The starting design is a nanobody aimed at small nuclear ribonucleoprotein Sm D2 from Digenea. All structures and outcomes here are computed, so real binding may differ.

Target: MNKCLVLINCRNNKKLLARVKAFDRHCNMVLENVKEMWTEVPRPGKGKKKSKPVNKDRFISKLFLRGDSVILVLRNPLATAAAPPRP

Starting nanobody: QVQLVESGGGLVQPGGSLRLSCAASGFTFSSYDMGWFRQDPGKEREFVAALNNRGSLAAYADSVKGRFTISRDNAKNTLYLQMNNPKPEDTAVYYCARLRLLYSIDDSSEYDYWGQGTQVTVSS

Residues are numbered sequentially along each chain, not by an antibody scheme. The nanobody lies across the target's strands. Its Leu57, in CDR2, rests on the target's Ala22, Phe23, Asn28, Met29 and Val30. Its Asp33, Ala50, Asn52 and Ile105 surround target Phe64, and CDR3 follows the target's Arg58 to Leu63. Each mutant edits the parent sequence, meaning the best nanobody so far.

Q: What happens with Arg54Asp and Leu57Phe, both in CDR2?

A: Computed binding goes down sharply. In the parent, Arg54 hydrogen-bonds to target His26 and Leu57 fits against the strands. Aspartate might have complemented nearby target Arg25, but the mutant has no reliable placement, and neither edit can be blamed separately.

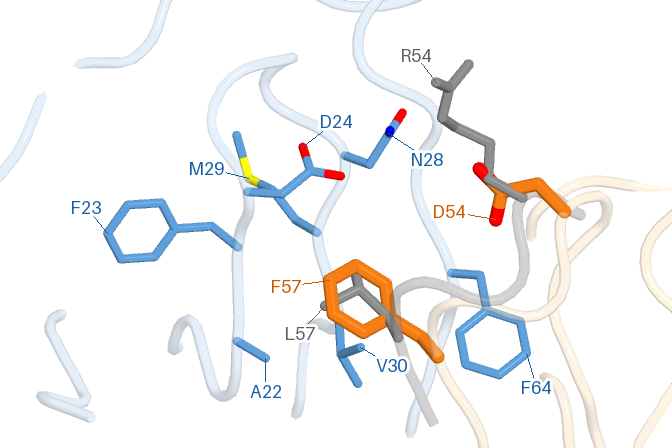
Arg54Asp and Leu57Phe near target Asp24, Asn28 and Val30, with old side chains gray, new ones orange and target residues blue. Throughout, dashed lines are the polar contacts of just the one model drawn; the text counts only contacts that most of the models share.

Q: How does Tyr32Asp in CDR1 fare alongside Leu57Arg?

A: The pair is computed to be very unfavorable, and the binding mode becomes uncertain. Tyr32 only grazes target Arg66, so the likelier problem is a long, charged arginine replacing leucine's close hydrophobic fit.

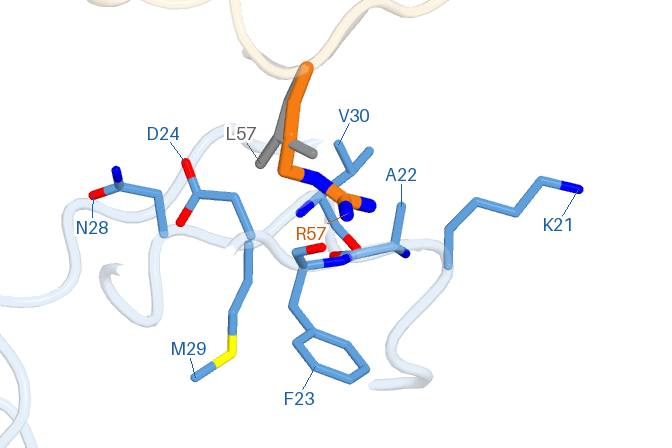
Leu57Arg, overlaid on the parent's pose, near target Lys21, Ala22 and Val30.

Q: And if Arg54His accompanies Leu57Phe?

A: Again computed binding falls steeply, with no dependable pose. Histidine is shorter than the arginine that reaches target His26. Two different residues at 54 have now fared alike with Phe57, which casts suspicion on the bulky ring without isolating it.

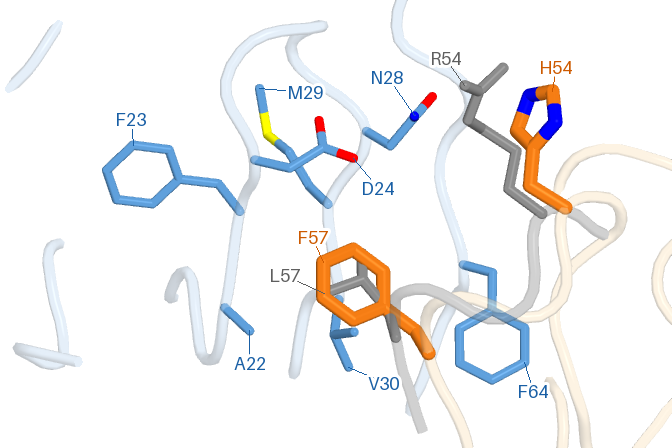
Arg54His and Leu57Phe near target Phe23, Asp24 and Asn28.

Q: What about Asp33Phe in CDR1 with Leu101Lys in CDR3?

A: This mutant is computed to be highly unfavorable and cannot be placed with confidence. Asp33 forms a salt bridge with target Arg66, and Leu101 leans on the same arginine. Removing the negative charge while adding a positive one plausibly makes that spot repulsive.

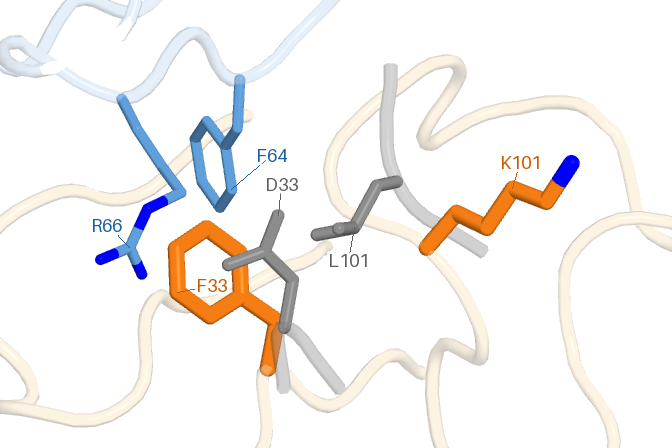
Asp33Phe and Leu101Lys beside target Phe64 and Arg66.

Q: What do Asp33Ile and the CDR2 edit Ala58Leu do?

A: Computed binding drops a long way, leaving no trustworthy pose. Isoleucine cannot keep the salt bridge to target Arg66. Ala58 just brushes target Val30 and Phe64, and there may be too little room for leucine.

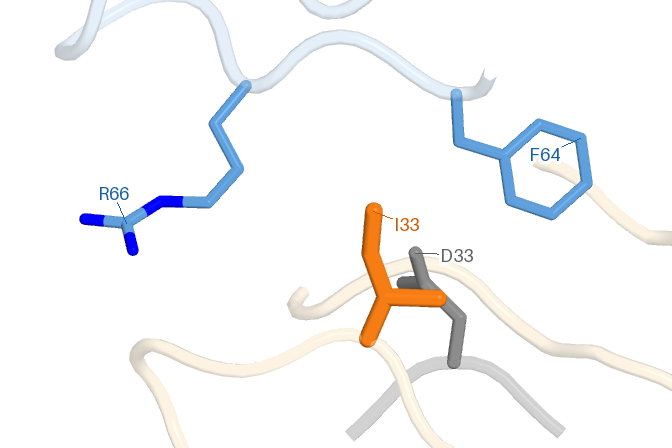
Asp33Ile beside target Phe64 and Arg66.

Q: What follows from Ser104Asn and Glu110Asp, both in CDR3?

A: Computed binding goes up, and this mutant becomes the parent sequence. Ser104 hardly reaches the target, whereas the longer Asn104 lies against target Ile60 and hydrogen-bonds to target Ser61. Position 110 has no lasting contact either way, so Asn104 is the likelier contributor, although the nanobody's Leu102 loses its packing on target Leu63.

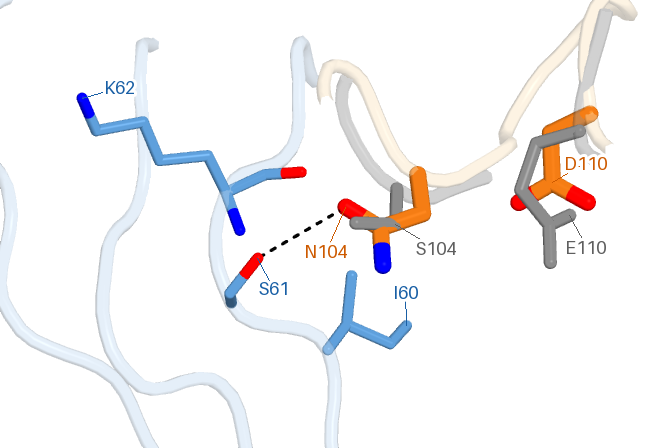
Ser104Asn and Glu110Asp, with target Ile60, Ser61 and Lys62.

Q: How do Asn52Ala in CDR2 and Asp106Asn in CDR3 compare?

A: They are computed to be strongly unfavorable, with no settled pose. Alanine offers less surface than Asn52 for covering target Phe64. Asp106 hydrogen-bonds to target Ser61, and its charge may also matter beside target Lys62.

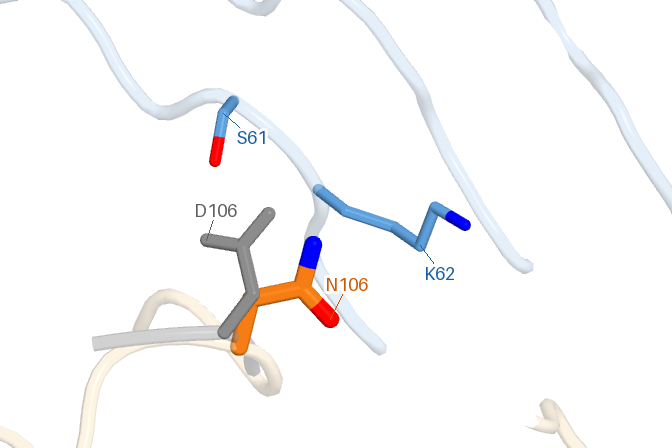
Asp106Asn beside target Ser61 and Lys62.

Q: What if CDR3 takes Tyr103His and Asn104Tyr?

A: Computed binding goes far down. Position 103 stays at the fringe of target Leu63. Tyr104 gives up the hydrogen bond to target Ser61, bonds instead to target Glu36 and Arg58, and lies against those two, Ile60 and Leu63. These wider contacts do not explain the loss.

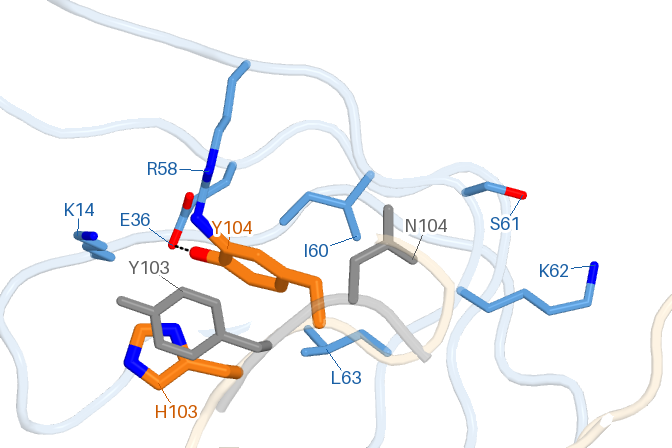
Tyr103His and Asn104Tyr near target Glu36, Arg58, Ile60 and Leu63.

Q: What is the effect of Asp33Met with Leu57Ile?

A: The combination is computed to be very unfavorable, and its position on the target is unresolved. Methionine removes the charge facing target Arg66. Isoleucine is as hydrophobic as leucine but branches nearer the backbone, which may spoil the fit around target Val30.

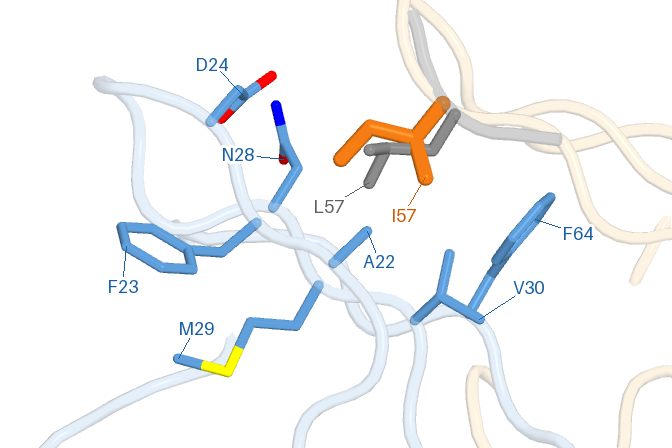
Leu57Ile near target Ala22, Phe23, Met29 and Val30.

Q: How does Ala50Phe in CDR2 do with Ile105Leu in CDR3?

A: Computed binding decreases greatly, and no convincing pose emerges. Both original residues press on target Phe64, with Ile105 also covering target Lys62 and Leu63. A ring in place of alanine's methyl group probably crowds the site, though leucine's shape may contribute.

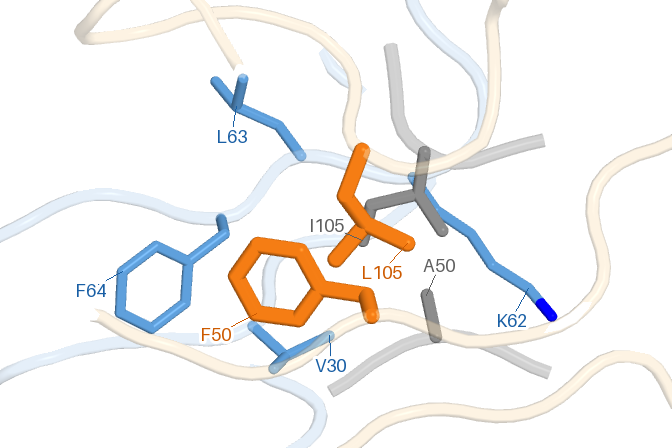
Ala50Phe and Ile105Leu near target Val30, Leu63 and Phe64.

Q: What comes of Ser31Glu and Asp33Tyr, both in CDR1?

A: They are computed to be deeply unfavorable, without a reliable pose. Ser31 bonds to target Arg66 through its backbone, which glutamate could in principle preserve. A new acid nearby evidently does not rescue a mutant with a large ring in place of Asp33.

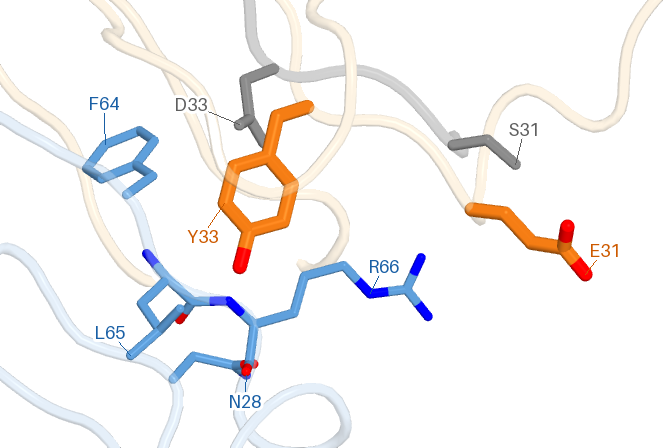
Ser31Glu and Asp33Tyr near target Asn28, Phe64 and Arg66.

Q: What about Arg54Trp with Tyr103Pro?

A: Computed binding goes down by a wide margin. Trp54 still rests on target His26 and removes the like charge near target Arg25, but loses arginine's hydrogen bond. Pro103 only skims target Ile60, Lys62 and Leu63, though its rigid backbone could distort CDR3.

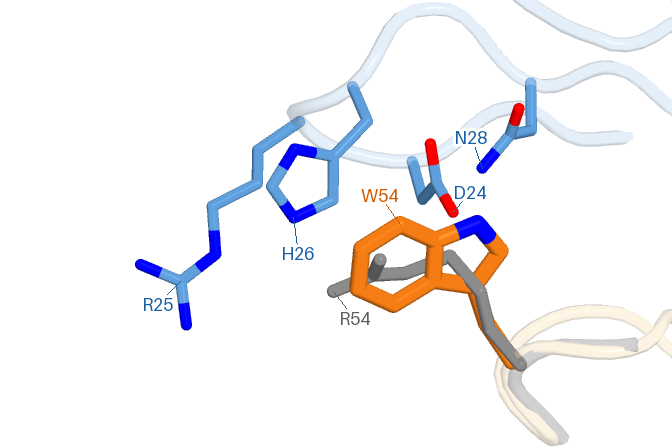
Arg54Trp beside target Arg25 and His26.

Q: What happens when Asn53Tyr in CDR2 joins Leu102Gly in CDR3?

A: The pair is computed to be favorable and passes into the parent sequence. Asn53 touches target Arg66; Tyr53 keeps that contact while lying against target Asn28 and hydrogen-bonding to it. A ring with a polar tip seems to suit these neighbors. Leu102 was only brushing target Leu63, so glycine sacrifices little and may itself help.

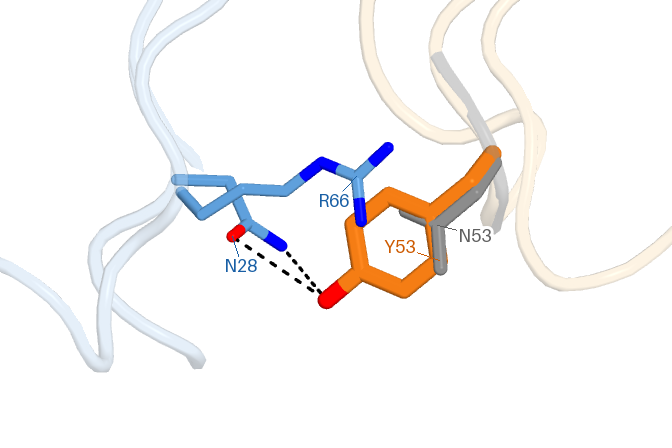
Asn53Tyr beside target Asn28 and Arg66.

Q: How do Ser31Asp and the CDR2 edit Ser56Arg fare?

A: Computed binding goes down. Asp31 retains the backbone hydrogen bond to target Arg66. Ser56 nestles against target Asp24 and hydrogen-bonds to it, but Arg56 forms no salt bridge in exchange and sits near the positive target Arg25, which probably explains the decline.

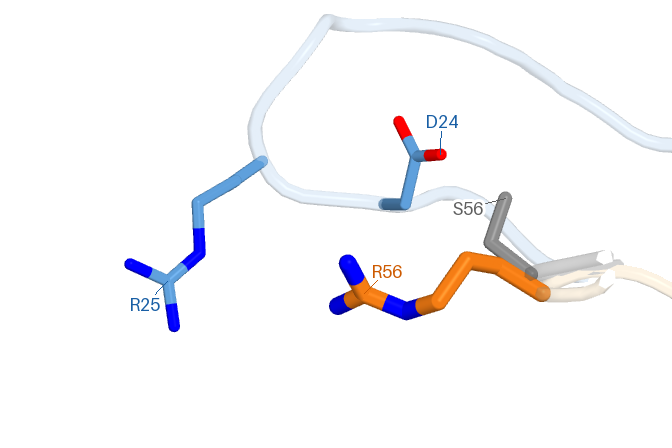
Ser56Arg beside target Asp24 and Arg25.

Q: What does Leu57Phe do in the company of Asn104Arg?

A: This mutant is computed to be much less favorable. Phe57 touches the same target residues as leucine, but neighboring Ser56 loses its hold on target Asp24. Arg104 stays on target Ile60, drops asparagine's hydrogen bonds to target Ser61 and the Lys62 backbone, and approaches the like charge of target Arg58. Either edit could be costly.

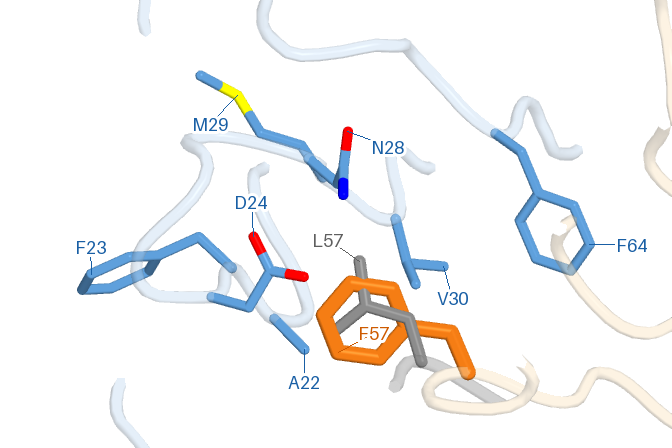
Leu57Phe near target Asp24, Asn28 and Val30.

Q: What if CDR3 receives Leu101Pro and Ile105Phe?

A: Computed binding rises, and both edits enter the parent sequence. Phe105 preserves isoleucine's backbone-to-backbone hydrogen bond with target Lys62 and its packing on target Lys62, Leu63 and Phe64, and extends to target Val30. Filling more of this hydrophobic patch may drive the gain. Pro101 gives up a faint contact with target Arg66.

Elsewhere, Asp106 trades its bond to target Ser61 for packing on target Lys62, and Asn104 leaves target Ile60. Asp33 loses its salt bridge to target Arg66, so that link appears dispensable here.

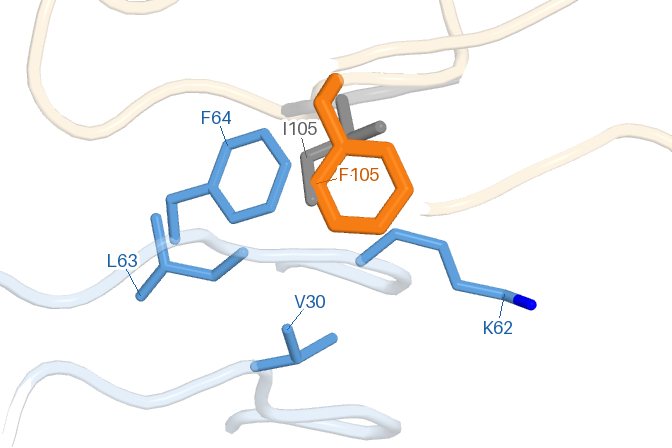
Ile105Phe beside target Val30, Lys62, Leu63 and Phe64.

Q: What results from Leu99Val and Phe105Gly, both in CDR3?

A: Computed binding plunges, and the pose becomes uncertain. Leu99 makes only slight contact with target Phe64. Glycine removes the whole ring at 105 and may loosen the backbone pairing with target Lys62, making it the likelier cause.

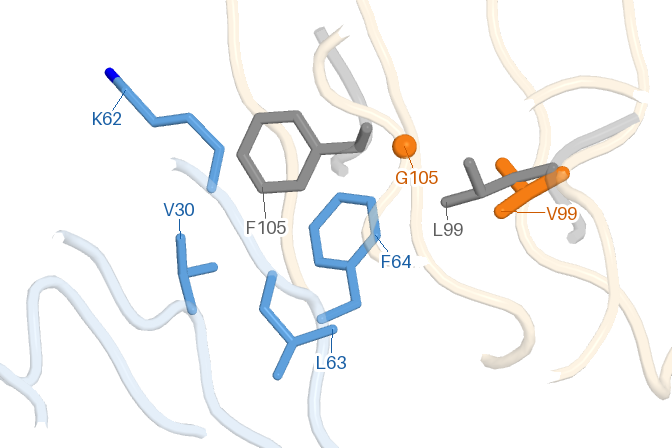
Leu99Val and Phe105Gly, overlaid on the parent's pose, near target Val30, Lys62 and Phe64.

The best design carries Asn53Tyr, Leu101Pro, Leu102Gly, Ser104Asn, Ile105Phe and Glu110Asp. Its computed binding is far above the start, with a confidently predicted interface.

Final nanobody: QVQLVESGGGLVQPGGSLRLSCAASGFTFSSYDMGWFRQDPGKEREFVAALNYRGSLAAYADSVKGRFTISRDNAKNTLYLQMNNPKPEDTAVYYCARLRPGYNFDDSSDYDYWGQGTQVTVSS

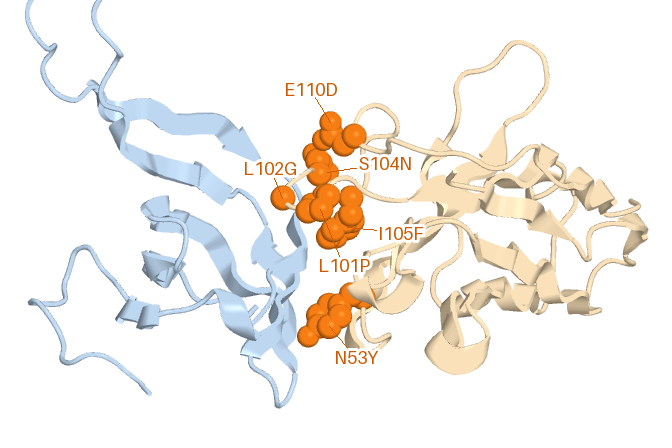
The final complex, with the target pale blue, the nanobody pale orange and side chains that differ from the start as orange spheres.

The predictions favor a binder with two hydrophobic anchors: leucine at 57 on the target strands around Phe23 and Val30, and phenylalanine at 105 reaching target Val30 and Phe64 while its backbone pairs with target Lys62. Around target Phe64, they favor keeping the compact Asp33, Ala50 and Asn52. Polar contacts complete the site, with Tyr53 at target Asn28, Ser56 at target Asp24 and Asn104 at target Ser61, while Arg54 rests on target His26 and Asp106 on target Lys62.

They disfavor replacing Leu57, putting large uncharged side chains at 33 or 50, stripping the side chain from 105, and adding positive charge near target Arg25, Arg58 or Arg66. Because every edit comes paired with another, these preferences for single positions remain inferences.